Reshaping a nanobody against a Pseudoalteromonas DUF7668 protein

The starting design is a 126-residue nanobody that sits across the strands and neighbouring loops of its target, a DUF7668 domain-containing protein from Pseudoalteromonas. Every structure and binding verdict here is computed, not measured.

Target: MKEKVSVVKDEYHQQKIPSIWRKTFEQIIESFVNQDYNLNEAIDSVGSISDSLASYIKENIEEFDETLVSLPQETWDTSVCQWMESYWEVLIDLYTLESGLCDLVLSIRVYERSESYYFEVQSLHIP

Starting nanobody: QVQLQESGGGLVQAGGSLTLSCAVSGLTFSNSVVGWFRQAPGKEREFVAAINGDVGFKYYTDSVKGRFTISRDNAKNTVFLQMNSLKPEDTAVYYCAAAVMRRYRIPNLEKDYDYWGQGTQVTVSS

Here is the predicted structure of the unmutated complex.
């Protein structure tokens, strides 16, 4: 049985990715796997990606020159987030067919709204 | 050539505040971790806090949580340690340290840091 990871506001340490966010991150990466870098196919609670950011993400993936794949369960063992007073900064480890775990990460900010979360893609890059 | 220059140390009464600064040159700040260690007389050098240059992840040792705040100014390549509610046991030489970040994890062991400043004395009187 897989342990459920709760949402934690701890500005002093990095935390594992909360279980309730994981599907959203999977959907974002699935869009990029399908070369939808703008998120034209909308994802619930995820902000749109500007043309300039989409081009940046596309260029970084293409320059890496490997085949990005759907997020495997292994990413939750190494991906982290941290509370930054009013949002969480999130880095998700990415995988390619050729390398498995690769140097690229997805960078996202997560904001708390009333009874839900809002996700804003910041970057996809090598940290 | 990597250089770390600490400043801001001094003498302060218990309960007081100080801000330490560490100016970093010769290192790409955005892919580095910069932080602080301290060494009290007769003790081993211990980790205090660090911040990464990419997204600003932070890590603090337990004894300073809620009292110390680490921050950065990427434009000036400078890391700050705001120390509030200082106690006599915070008395130490404070060293700035840096490592090239391979991943976004913030290391907390002395051996994990490659570059070191000369240290700045902080003395907290009772």
């Amino acid at each position: 049985m897989k342990e459920k990871v709760s949402v934690v506001k701890d500005e002093y340490h990095q935390q594992k990715i909360p279980s309730i966010w994981r599907k959203t991150f999977e959907q974002i990466i699935e869009s990029f796997v399908n070369q939808d870098y703008n998120l034209n196919e909308a994802i619930d609670s995820v902000g749109s990606i500007s043309d300039s950011l989409a081009s940046y993400i596309k260029e970084n993936i293409e320059e890496f020159d490997e085949t990005l794949v759907s997020l495997p369960q292994e990413t939750w063992d190494t991906s982290v987030c941290q509370w930054m007073e009013s949002y969480w900064e999130v880095l998700i480890d990415l995988y390619t067919l050729e390398s498995g775990l690769c140097d690229l990460v997805l960078s996202i900010r997560v904001y708390e709204r009333s009874e839900s979360y809002y996700f804003e893609v910041q970057s996809l890059h090598i940290p | 050539q990597v250089q770390l220059q600490e400043s801001g140390g001094g003498l302060v009464q218990a309960g007081g505040s100080l801000t330490l600064s560490c100016a970093v040159s010769g290192l790409t700040f955005s892919n580095s971790v910069v932080g602080w260690f301290r060494q009290a007389p007769g003790k081993e050098r211990e980790f205090v806090a660090a911040i990464n240059g990419d997204v600003g992840f932070k890590y603090y040792t337990d004894s300073v949580k809620g009292r110390f705040t680490i921050s950065r100014d990427n434009a000036k390549n400078t890391v700050f340690l705001q120390m509030n509610s200082l106690k006599p046991e915070d008395t130490a030489v404070y060293y700035c340290a840096a490592a090239v970040m391979r991943r976004y994890r913030i290391p907390n062991l002395e051996k994990d840091y490659d570059y070191w400043g000369q240290g700045t004395q902080v003395t907290v009187s009772s």

Numbering is sequential along each chain, with no antibody scheme. In the binder's CDR2, F57 nestles among target Q14, V80, C81, Q82, M84, E89 and L91, while D54 hydrogen-bonds to target H125. In CDR3, Y104 lies against target V80, L91, D93 and V105, and R103 forms salt bridges with target D93 and D103. Framework residues Y60 and K65 meet target Y12 and H13. All replacements are in the binder.

1. Can D to A at position 54, with I to T at 106, out-bind the starting design? Prediction: no, it falls far short. Alanine gives up the hydrogen bond to target H125 and the contact with P127, while position 106 only grazes target Q14 either way. The lost bond is the likelier cause, though neither replacement is tested alone.

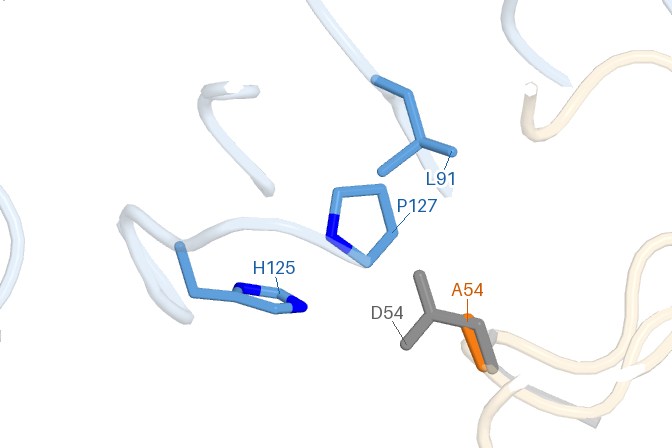
D to A at 54 near target L91, H125 and P127, with the old side chain gray, the new one orange and target residues blue. The close-ups each come from a single predicted structure, whose polar contacts are dashed; some don't hold up in repeat predictions, and the text doesn't count them.

2. How do F to W at position 57 and Y to T at 104 look for binding? Prediction: very poor; binding deteriorates sharply. Both original rings make extensive contacts, and the variant cannot be placed reliably on the target. Extra bulk at 57, lost bulk at 104 or both could be responsible.

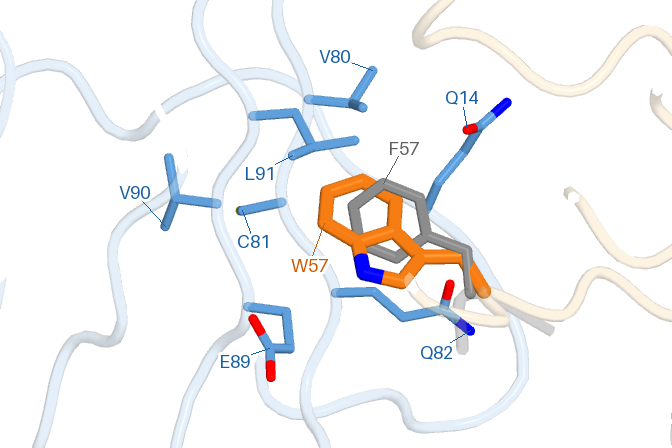
F to W at 57, with target V80, Q82, E89 and L91.

3. Gain, loss or no change from Y to F at position 104? Prediction: essentially no change. Removing the hydroxyl costs hydrogen bonds to target D93 and the T78 backbone, but the ring stays against V80, L91 and V105 and adds S79 and I92. Those bonds appear dispensable.

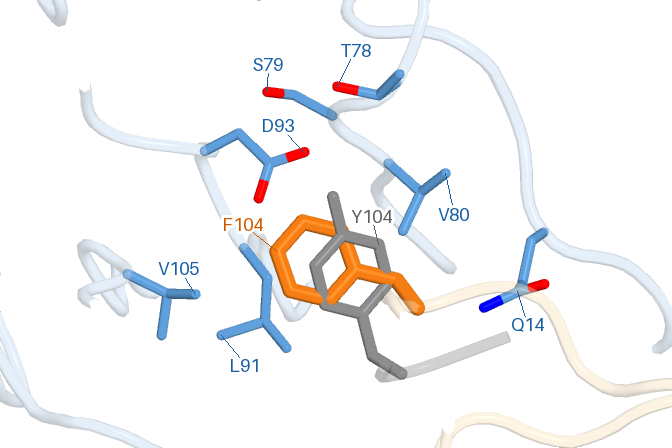
Y to F at 104, with target T78, V80, L91 and D93.

4. Do D to N at position 54 and Y to P at 104 tighten or loosen the complex? Prediction: neither; it stays about the same. Asparagine preserves the bond to target H125. Proline keeps the backbone bond to target Q14 and touches L91 and D93, while binder I106 settles against Q14. A ring like tyrosine's seems optional at 104.

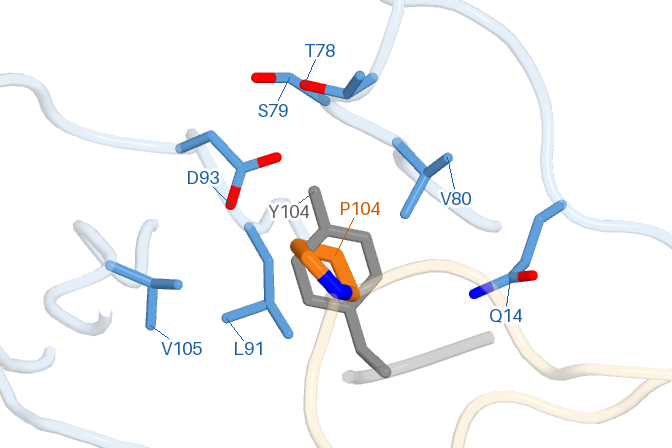
Y to P at 104, with target Q14, L91 and D93.

5. Where does D to N at position 54, with R to G at 105, stand against the best design so far? Prediction: behind it. This time asparagine only brushes target H125 and P127. Position 105 hardly reaches the target before or after, but flexible glycine may unsettle CDR3.

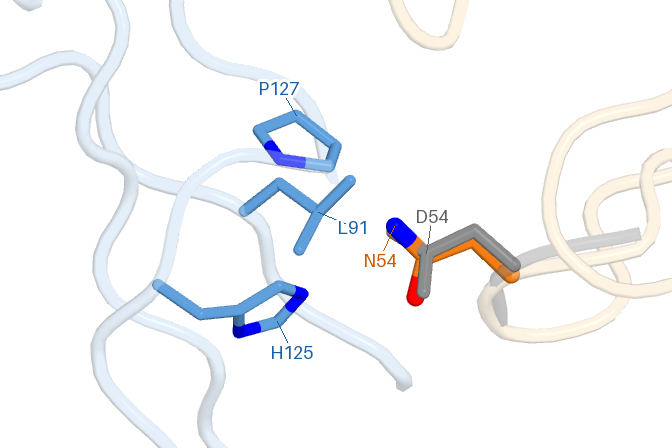
D to N at 54, with target L91, H125 and P127.

6. Can N to D at position 31, with R to V at 105, out-bind the best design so far? Prediction: yes, it can. Position 31, in CDR1, has no lasting target contact in either form, and valine drops arginine's faint touch on target Q14. The contacts do not explain the gain. Both replacements carry forward.

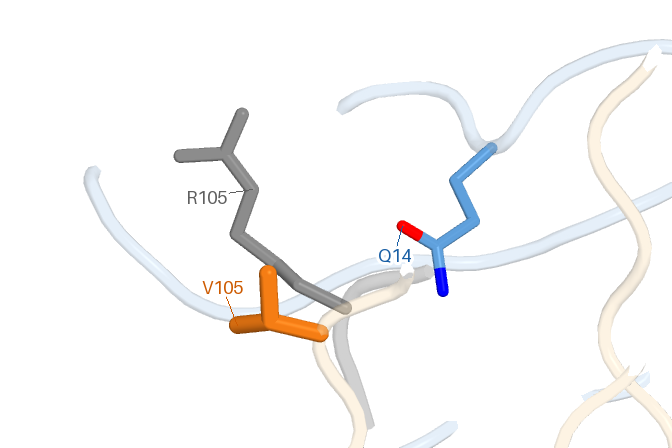
R to V at 105, beside target Q14.

7. How do R to Q at position 103 and Y to W at 104 look for binding? Prediction: poor; binding deteriorates. Tryptophan keeps much of tyrosine's packing and reaches target P127, but neutral glutamine loses the salt bridges to target D93 and D103. Losing charge beside this acidic patch may hurt, as may the bigger ring.

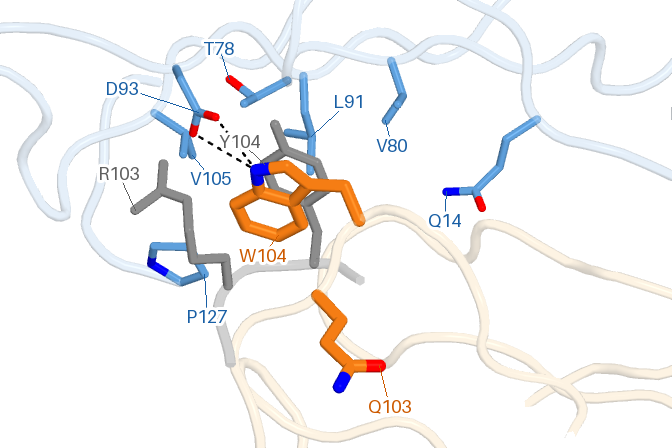
Y to W at 104 and R to Q at 103, with target L91, D93 and P127.

8. Gain, loss or no change from Y to F at position 113? Prediction: loss. Neither ring at this CDR3 position holds onto the target, and binder R102 even gains a salt bridge to target D103. Perhaps the hydroxyl supports the loop's shape; the interface offers no explanation.

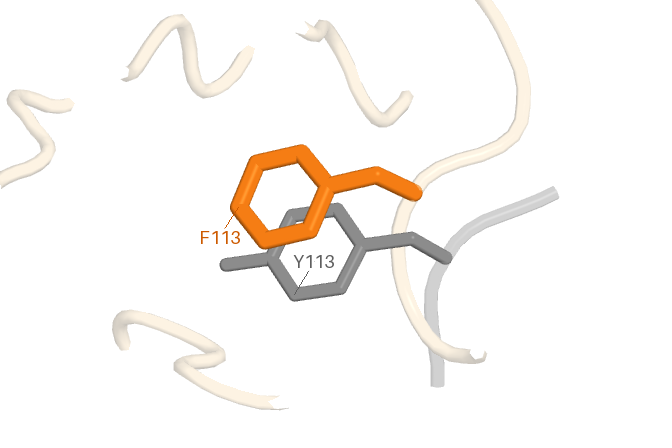
Y to F at 113, with no target residue close enough to draw.

9. Do Y to R at position 59 and Y to H at 104 tighten or loosen the complex? Prediction: they tighten it. The smaller histidine retains tyrosine's hydrogen bonds to target Q14, T78 and D93, and binder I106 gains a backbone bond to Q14. In CDR2, R59 merely skims target H13, where tyrosine rested. Credit cannot be divided, and both carry forward.

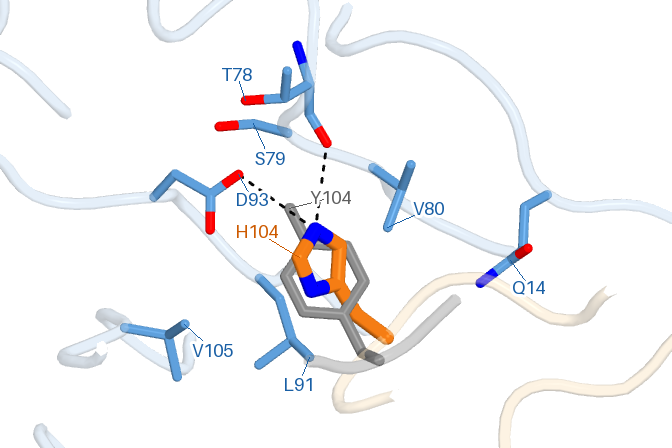
Y to H at 104, with target Q14, T78, V80 and D93.

10. Where does D to E at position 54, with F to Y at 57, stand against the best design so far? Prediction: far behind. Tyrosine keeps phenylalanine's contacts and adds hydrogen bonds to the target backbone at V80, E89 and L91. However, the longer glutamate misses target H125, and binder I106 loses its bond to Q14. Burying a hydroxyl may also cost more than its bonds repay.

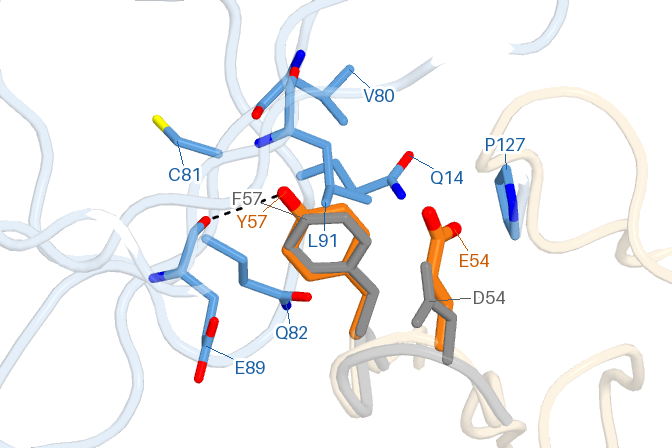
F to Y at 57 and D to E at 54, with target V80, E89, L91 and P127.

11. Can F to L at position 57 out-bind the best design so far? Prediction: no, it falls short. Of phenylalanine's broad set of target partners, leucine keeps only Q14. A greasy side chain is apparently not enough without the ring's reach.

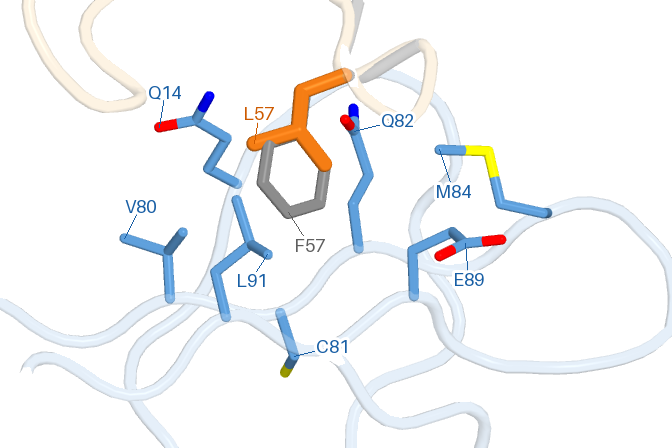
F to L at 57, with target Q14, V80, Q82 and L91.

12. How does F to V at position 57 look for binding? Prediction: very poor; binding drops steeply. No dependable bound arrangement emerges. Valine is shorter than leucine and probably leaves the pocket around target V80 and L91 emptier still.

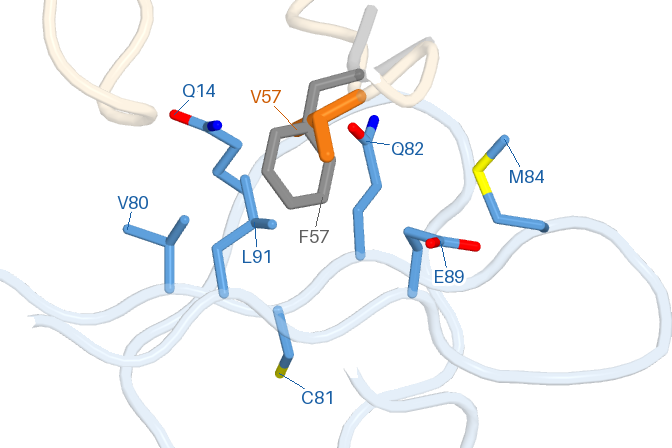
F to V at 57, with target V80, Q82, E89 and L91.

13. Gain, loss or no change from V to R at position 55 with F to V at 57? Prediction: a large loss. Arginine could in principle pair with target E89, which V55 touches, but the docking is again uncertain. Since V57 alone does similar damage, little is learned about 55.

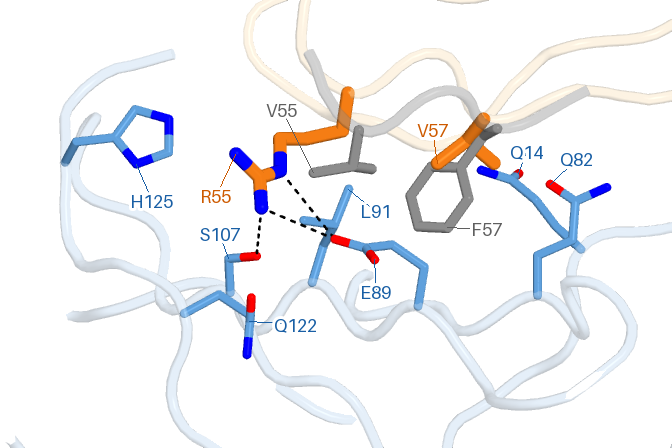
F to V at 57 and V to R at 55, with target Q82, E89 and L91.

14. Does H to L at position 104 tighten or loosen the complex? Prediction: it tightens it. Leucine sheds histidine's hydrogen bonds to target T78 and D93, keeps the backbone bond to Q14, and lies against L91, D93 and V105. Compact nonpolar packing seems to suit this spot better than those polar links. The replacement carries forward.

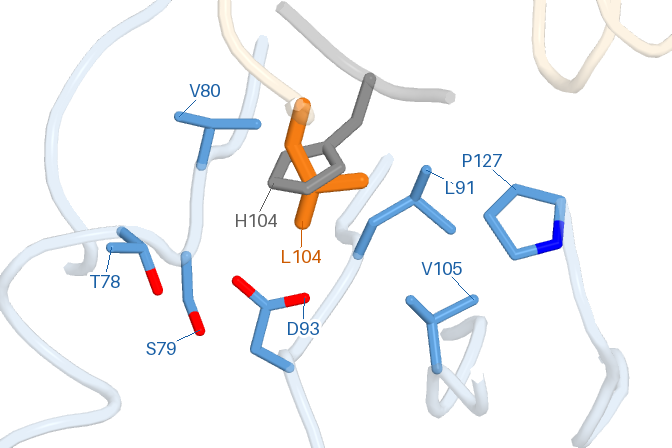
H to L at 104, with target L91, D93 and V105.

15. Where does R to L at position 103, with L to F at 104, stand against the best design so far? Prediction: far behind. Phenylalanine adds contacts with target S79 and V80, while binder D54 loses its packing against target H125. Position 103 has no stable contact before or after, though arginine's charge may still attract the acidic patch. Either replacement could be responsible.

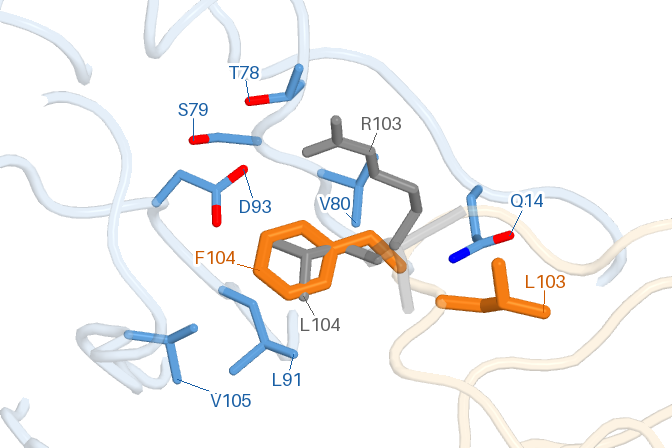
L to F at 104 and R to L at 103, with target V80, L91 and D93.

The best design overall comes from trial 14 and carries D31, R59, L104 and V105. It is predicted to bind far better than the start, with a confidently modelled interface.

Final nanobody: QVQLQESGGGLVQAGGSLTLSCAVSGLTFSDSVVGWFRQAPGKEREFVAAINGDVGFKRYTDSVKGRFTISRDNAKNTVFLQMNSLKPEDTAVYYCAAAVMRRLVIPNLEKDYDYWGQGTQVTVSS

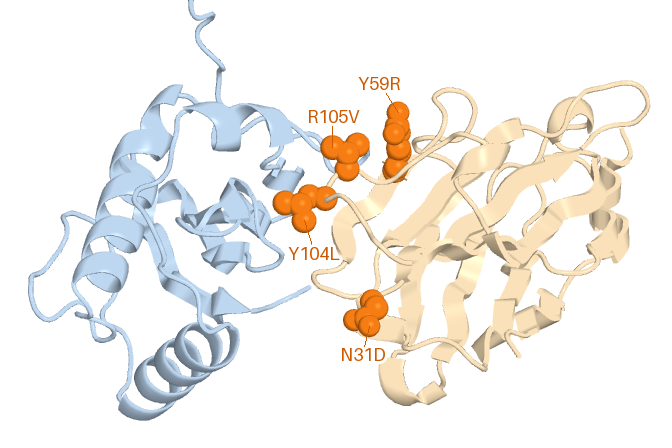
The final complex, with the target pale blue, the binder pale orange and side chains that differ from the start as orange spheres.

What does this target want from a binder? The predictions most clearly favor phenylalanine at 57, filling the pocket around target V80, Q82 and L91; smaller aliphatic side chains there are best avoided. At 104 they favor leucine against target L91 and V105, with a backbone bond to Q14, although several side chains are tolerated. Binder V55, K58, Y60, K65, M101 and I106 complete the interface. Evidence from paired replacements supports keeping a short hydrogen-bonding residue at 54 for target H125, keeping arginine at 103, and avoiding glycine at 105. The predictions also favor retaining Y113, even though it makes no lasting contact with the target.